# Nanobody substitutions against a DUF4249 family protein

The target is a DUF4249 family protein from Ignavibacteria.

Target sequence: MKKFLEILLITTMLLFFSLSCREEVIEPNIFVENVNDPVQLNERNSYTFLLNANSFSMDLTVFPFINSSRSRISVTLIDYQAGYAKLTIQDYDNRERYTYFAAEDISLYTDIIDGYIPESVIIRTEDFSGKIKIELRKSL

Starting nanobody, numbered sequentially rather than by an antibody scheme: EVQLVESGGGLVQAGGSLGLSCSASGLTVSDARMGWYRQAPGKQREFVARILHDDVTDYADTVKGRFTISRDNAKNTVYLQMNSLKPEDTAVYYCSSRTLEGGEYWGQGTLVTVSS

Predicted structure:
Amino acid sequence: MKKFLEILLITTMLLFFSLSCREEVIEPNIFVENVNDPVQLNERNSYTFLLNANSFSMDLTVFPFINSSRSRISVTLIDYQAGYAKLTIQDYDNRERYTYFAAEDISLYTDIIDGYIPESVIIRTEDFSGKIKIELRKSL
Amino acid sequence: EVQLVESGGGLVQAGGSLGLSCSASGLTVSDARMGWYRQAPGKQREFVARILHDDVTDYADTVKGRFTISRDNAKNTVYLQMNSLKPEDTAVYYCSSRTLEGGEYWGQGTLVTVSS
Repeated sequence: MKKFLEILLITTMLLFFSLSCREEVIEPNIFVENVNDPVQLNERNSYTFLLNANSFSMDLTVFPFINSSRSRISVTLIDYQAGYAKLTIQDYDNRERYTYFAAEDISLYTDIIDGYIPESVIIRTEDFSGKIKIELRKSL
Repeated sequence: EVQLVESGGGLVQAGGSLGLSCSASGLTVSDARMGWYRQAPGKQREFVARILHDDVTDYADTVKGRFTISRDNAKNTVYLQMNSLKPEDTAVYYCSSRTLEGGEYWGQGTLVTVSS
């Protein structure tokens, strides 16, 4: 009886840890079922772009509300089929300080933006097919 | 309707000081990205200073150490204190705002002339 209860508790803890680890992967695109209809969330210190694309070309400029010279960019791309997405970050003088080119499946790309406060983010696609998530967050 | 109204421009001798004000209505200055830009005759408009949420400030290299942006949330007003003025600082100064929803607003401008 005691050994069965100990085994049950250990098994339950292992299942709980497995479920916690899996949550990071499951829902990056749940709100992007509409094709060629990008979704944006612009919040204090957090910008998110979501797109489910089928042969889609666009050019979008956004102004994130990041109040720090240190931020993190993240890119996820799944179901890549064709074309590309290009991300550019500019400072207050419209100088291109960061460029990222996405044309393949990307499980998670991250990088640190340091030494300037982002003024604008330009997201361009050209005949792009795939599901992409771009995040820009204030970093510590 | 959003309005930004600048004041405090005028003529000042080189090495002098001048304070500009931007009074806002129709938006809350603590919720917006507020800034100052300037345009000299025949030149493109250039960034001067900005104040972000939580009073984080940023400056163009040409004005760092001489200019200070601040705001008074109770008066819904943004300020630009300009010290050690140079003839190159002569321009029309514009207050600007960008809201989280993407709205962009500009004042009418106030002229600052710095004589040598």

All structures and outcomes here are computed predictions, and none has been confirmed by experiment.

Step 1. Relative to the starting design, T99Y is predicted to make the nanobody a poorer binder. T99, in the binder's CDR3, only grazes target F65, and the much larger tyrosine does no more than that. The added ring finds no new packing, though the contacts do not explain why it does harm. T99 stays.

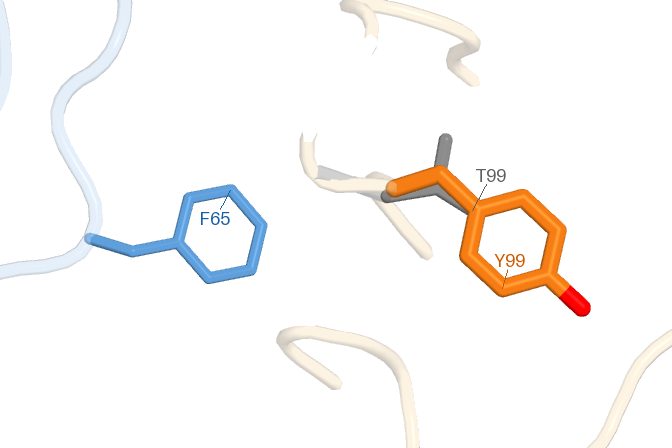
T99Y beside target F65, with the old side chain in gray, the new one in orange and the target in blue. In every panel, a dashed line is a polar contact in that particular model; the discussion ignores those that don't recur across predictions.

Step 2. If we introduce R98W, we can expect much looser binding. R98, also in CDR3, lies against the ring of target F63. With tryptophan there, the binder has no reliably predicted position on the target, so there are no new contacts to compare. The rigid double ring may be too bulky for a space that a flexible arginine can fit. The substitution is dropped.

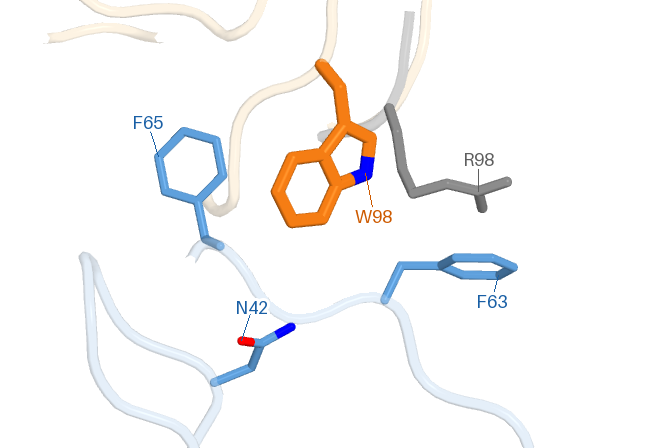
R98W with target N42, F63 and F65.

Step 3. Introduced into the starting design, R98I is a predicted improvement for binding. Isoleucine rests against target F63, as arginine does. Elsewhere, binder R33 gains a hydrogen bond to the backbone of target E119, and the backbone of binder L100 gains one to target N42. Taken with step 2, this suggests that the phenylalanine suits a compact, nonpolar neighbor better than a charged or very bulky one. R98I is carried forward.

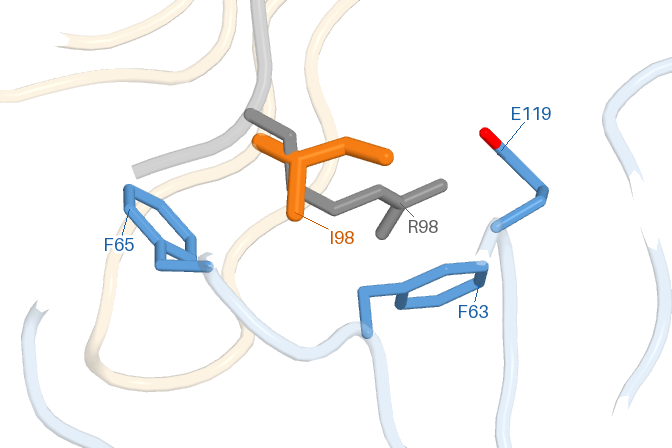
R98I with target F63, F65 and E119.

Step 4. For the H53Q variant, predicted binding deteriorates sharply from the best design so far. H53, in CDR2, nestles against target R44, F65 and N67. Its side chain hydrogen-bonds to target N45 and N67, and its backbone also bonds to that N67. The glutamine variant yields no dependable model of the complex. Glutamine can donate and accept hydrogen bonds too, so the flat shape of the histidine ring and the placement of its nitrogens probably matter. H53 stays.

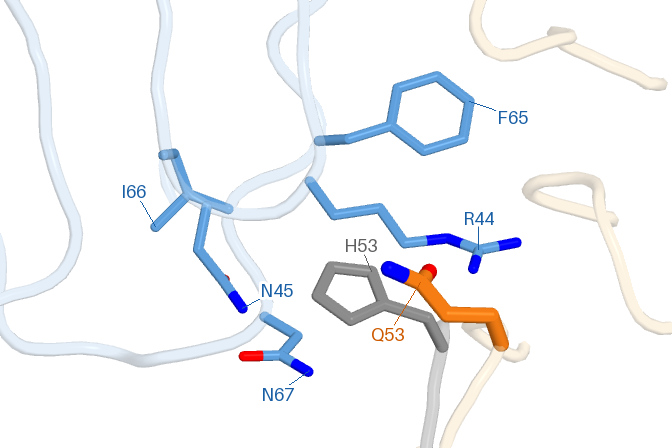
H53Q among target R44, N45, F65, I66 and N67.

Step 5. Computationally, the binder carrying R33Y binds less well than the best design so far. R33, in CDR1, forms a salt bridge with target E119, hydrogen-bonds to the target backbone at P64 and E119, and lies against target F65. Tyrosine keeps that packing but bonds to the backbone of target F65 and I66 instead. Binder Y37 picks up a hydrogen bond to target E119, while binder L100 loses its backbone bond to target N42. The new neutral bonds apparently do not make up for the arginine, which is retained.

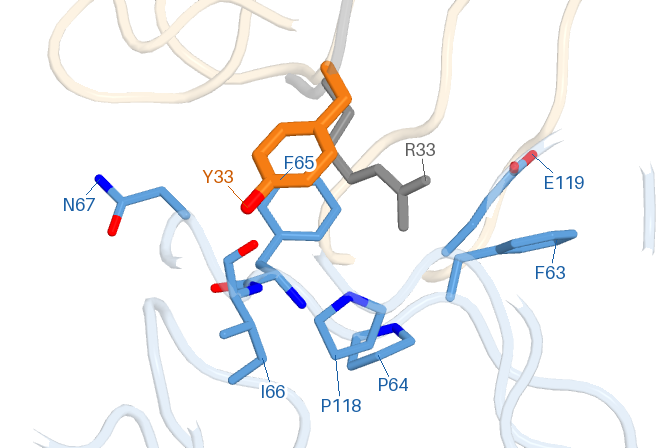
R33Y with nearby target residues, including P64, F65, I66 and E119.

Step 6. With L52V on the binder, predicted affinity decreases relative to the best design so far. L52, in CDR2, spans target N67 and I117, whereas valine, a carbon shorter, reaches only N67. Binder D54 gains a hydrogen bond to target N67, and the backbone bond from binder L100 to target N42 disappears. Losing the nonpolar contact with target I117 is a likely cause of the decline. L52 stays.

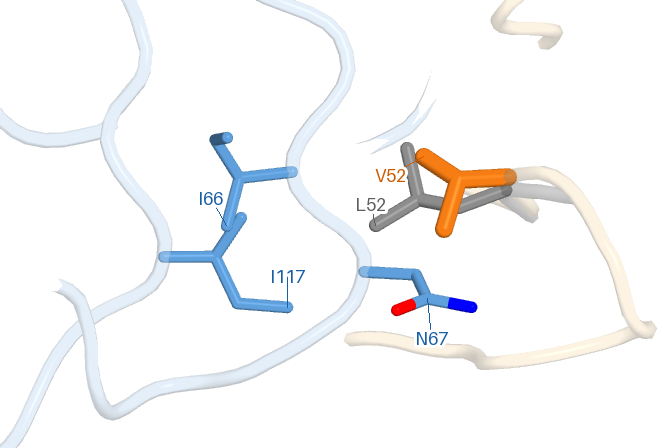
L52V with target I66, N67 and I117.

Step 7. Relative to the best design so far, R50I is predicted to make the nanobody a better binder. R50, in CDR2, forms a salt bridge with target E119, leans on target I117 and hydrogen-bonds to its backbone. Isoleucine gives all of this up and settles against target Y92. Binder R33 now also touches target F63 and Y92 and hydrogen-bonds to the latter, although binder L100 loses its backbone bond to target N42. One reading is that the two arginines crowd each other around the same glutamate, and removing one lets the other seat more fully. R50I is carried forward alongside R98I.

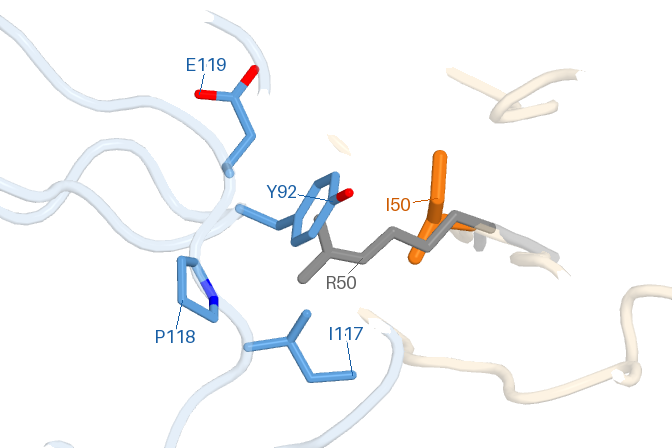
R50I with target Y92, I117, P118 and E119.

Step 8. If we introduce R33K, we can expect binding to hold about steady against the best design so far. Lysine preserves the arginine's hydrogen bonds to target Y92 and to the backbone of target P64 and E119, as well as its packing against target F65. It loses the salt bridge and the packing against target F63 and Y92. A long, flexible, positively charged donor therefore seems to matter more than the salt bridge itself. With no clear gain, R33 stays.

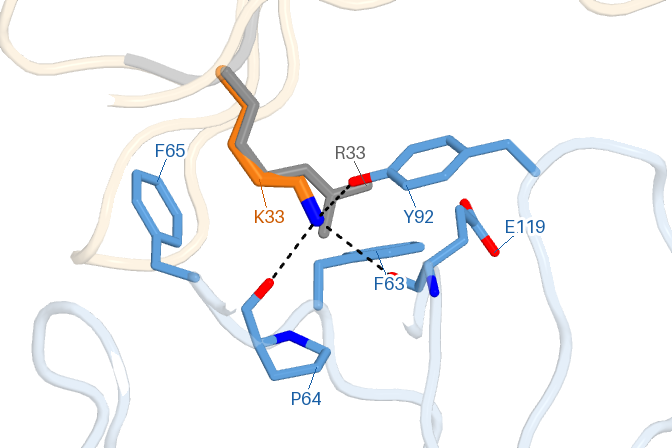
R33K with target F63, P64, F65, Y92 and E119.

Step 9. Introduced into the best design so far, S30Y is a roughly neutral change for predicted binding. S30, in CDR1, hydrogen-bonds to target R44 through its own backbone, and tyrosine does the same without adding a contact. A main-chain bond does not call for a particular side chain, which may be why such a large change in size is tolerated. The substitution is not kept.

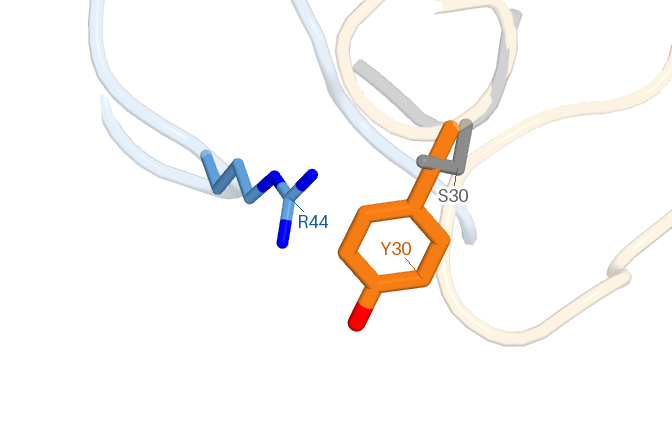
S30Y beside target R44.

Step 10. For the D54H variant, modelled binding falls far below that of the best design so far. D54, in CDR2, makes only glancing contact with target N67, yet with histidine the binder cannot be placed on the target with any certainty. So faint a contact does not explain so large an effect. Aspartate often stabilizes tight turns, and here it might shape the loop that presents binder H53. D54 stays.

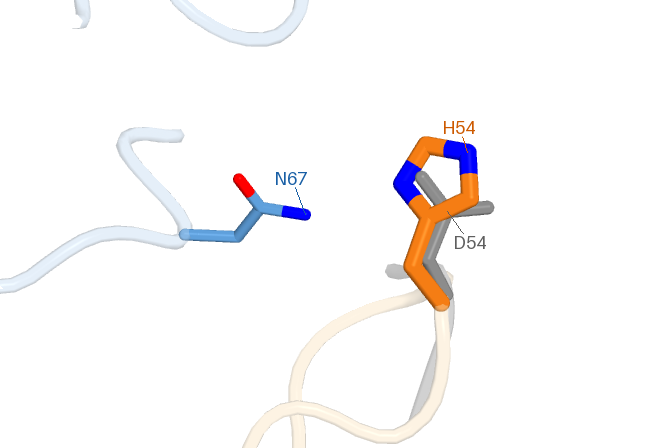
D54H near target N67, with the variant laid onto the earlier design's pose.

Step 11. Computationally, the binder carrying D54I compares very unfavorably with the best design so far. Where aspartate brushes target N67, isoleucine leaves no trustworthy complex to inspect. A polar ring and a branched hydrocarbon both fare badly here, which is consistent with a role for aspartate's charge or turn geometry but does not establish either. The substitution is dropped.

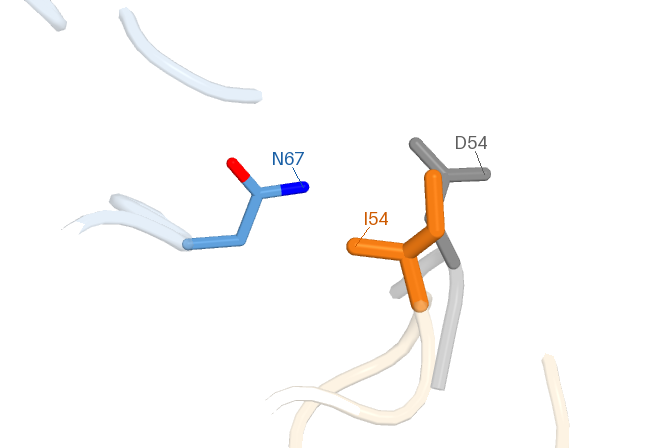
D54I beside target N67.

Step 12. With R33W on the binder, predicted affinity drops steeply relative to the best design so far. Tryptophan lies against target F63, F65, Y92 and E119 and keeps the hydrogen bond to Y92. It lacks the arginine's salt bridge and its bonds to the target backbone at P64 and E119. Although aromatic rings line this site, broad packing appears to be a poor replacement for a charged group that satisfies the backbone oxygens. R33 stays.

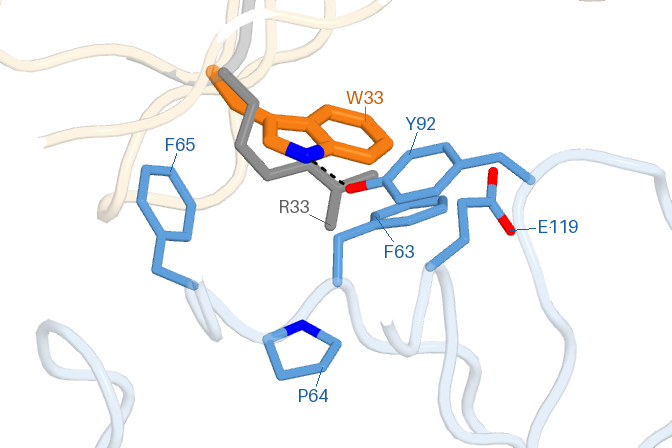
R33W among target F63, P64, F65, Y92 and E119.

Step 13. Relative to the best design so far, R33I is predicted to make the nanobody a far poorer binder. No reliable binding arrangement emerges, so the explanation rests on chemistry. Isoleucine is short and branched, and its side chain cannot reproduce the arginine's hydrogen bonds to target P64, Y92 and E119. The arginine-to-isoleucine exchange that helps at binder positions 50 and 98 does not transfer to this site, and it is dropped.

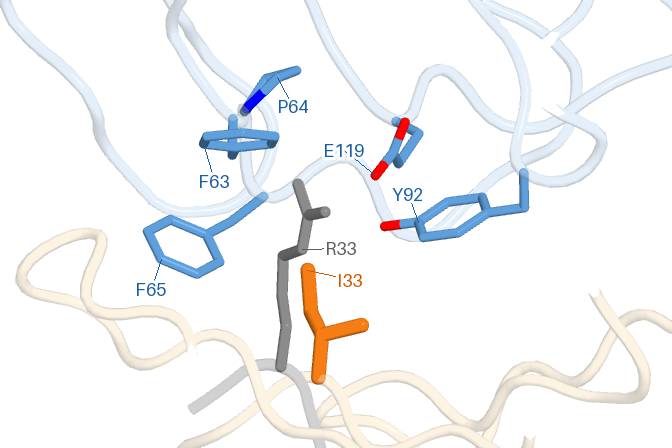
R33I with target F63, P64, F65, Y92 and E119.

Step 14. If we introduce R33L, we can expect far looser binding than with the best design so far. The modelled complex is again too uncertain to read contacts from. Leucine branches farther from the backbone than isoleucine, but it likewise offers neither charge nor a hydrogen bond to target E119. The similar outcomes point to missing polarity and reach more than to the position of the branch. R33 stays.

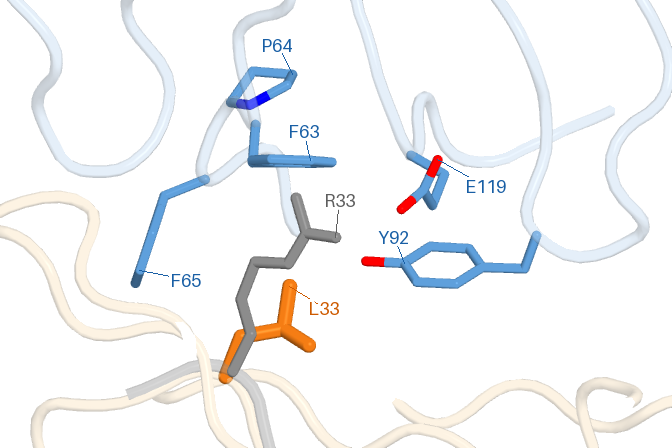
R33L near target F63, P64, F65, Y92 and E119, with the variant laid onto the earlier design's pose.

Step 15. Introduced into the best design so far, R33N is a major setback for predicted binding. Asparagine still touches target F65 and hydrogen-bonds to target Y92, but the salt bridge and the bonds to the target backbone are gone. The change also spreads. Binder S30 loses its bond to target R44, and binder H53 loses its bond to target N45 and its backbone bond to target N67. New contacts form from binder F47, H53 and D54 to target D93, R44 and N67, respectively. Polarity without length or charge seems insufficient, and the substitution is dropped.

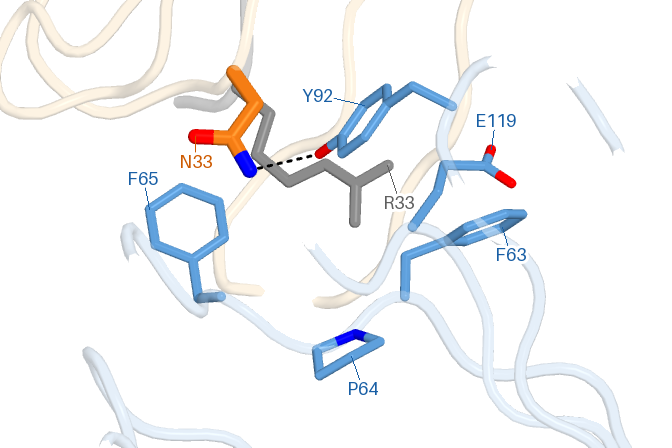
R33N among target F63, P64, F65, Y92 and E119.

Step 16. For the L100T variant, binding is predicted to weaken relative to the best design so far. L100, in CDR3, lies across target N42, E43 and F65, while threonine touches only F65. The smaller, more polar side chain probably covers too little of this surface. L100 stays.

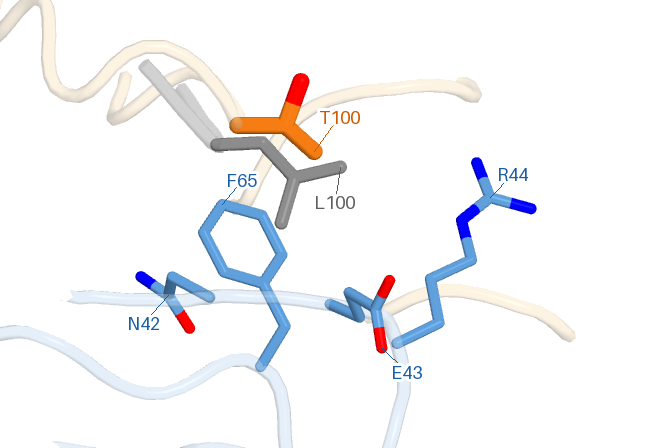
L100T with target N42, E43, R44 and F65.

Step 17. Computationally, the binder carrying L100D binds much less well than the best design so far. Aspartate forms a salt bridge with target R44 but keeps none of the leucine's packing. Binder S30 also loses its backbone bond to target R44, binder R33 its salt bridge with target E119, and binder D58 its contact with target I117. The new charge pair seems to come at the cost of fit across the interface, and the substitution is dropped.

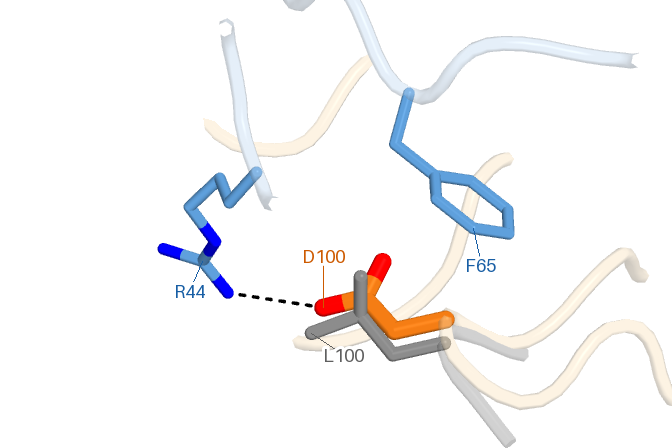
L100D near target R44 and F65, with the old binder laid onto the new pose.

Step 18. With L52I on the binder, predicted affinity roughly matches that of the best design so far. Like leucine, isoleucine touches both target N67 and I117, and binder D54 gains a hydrogen bond to target N67. That bond also appears with the valine of step 6, so reaching target I117 is the likelier reason that isoleucine is tolerated. With no clear gain, L52 stays.

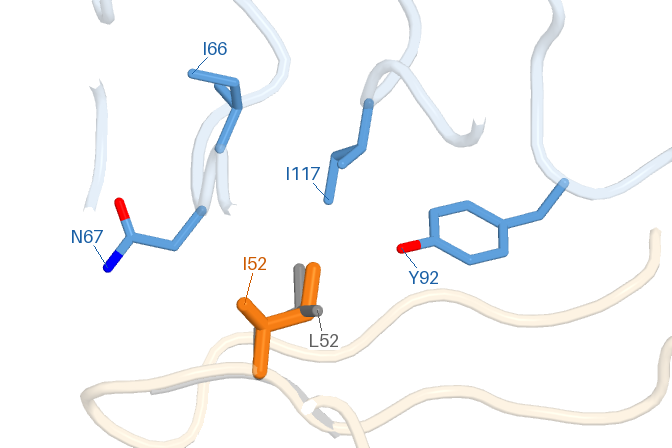
L52I with target I66, N67, Y92 and I117.

The best design overall is the one from step 7, which carries R50I and R98I. It is predicted to bind far better than the starting nanobody, and its interface is modelled with confidence.

Final sequence: EVQLVESGGGLVQAGGSLGLSCSASGLTVSDARMGWYRQAPGKQREFVAIILHDDVTDYADTVKGRFTISRDNAKNTVYLQMNSLKPEDTAVYYCSSITLEGGEYWGQGTLVTVSS

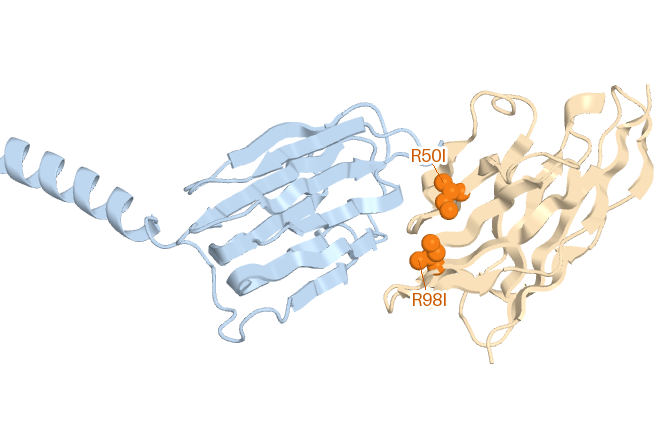
The whole final complex, with the target in pale blue, the binder in pale orange and the R50I and R98I side chains as orange spheres.

Against this target, the predictions favor a long, positively charged hydrogen-bond donor at binder position 33, where it can reach target Y92 and the backbone of target P64 and E119. Arginine and lysine serve about equally. They also favor isoleucine over arginine at binder positions 50 and 98, which face the rings of target Y92 and F63, respectively.

Around that core, they favor histidine at binder position 53, against target R44, N45, F65 and N67, with aspartate next to it at 54. Binder position 52 suits leucine or isoleucine, large enough to reach target I117, and position 100 suits a leucine spanning target N42, E43 and F65. Binder position 30 accepts serine or tyrosine. The salt bridge from binder D31 to target R44 and the packing of binder F47, V56 and D58 persist but are untested, as is the close approach of like charges at binder D61 and target D93.

On the binder, the predictions disfavor uncharged residues at 33, glutamine at 53, histidine or isoleucine at 54, large aromatics at 98 and 99, and smaller side chains at 52 and 100. They give no reason to pursue a salt bridge for its own sake, since predicted binding improves when one is lost at position 50 and falls sharply when one replaces the packing at position 100.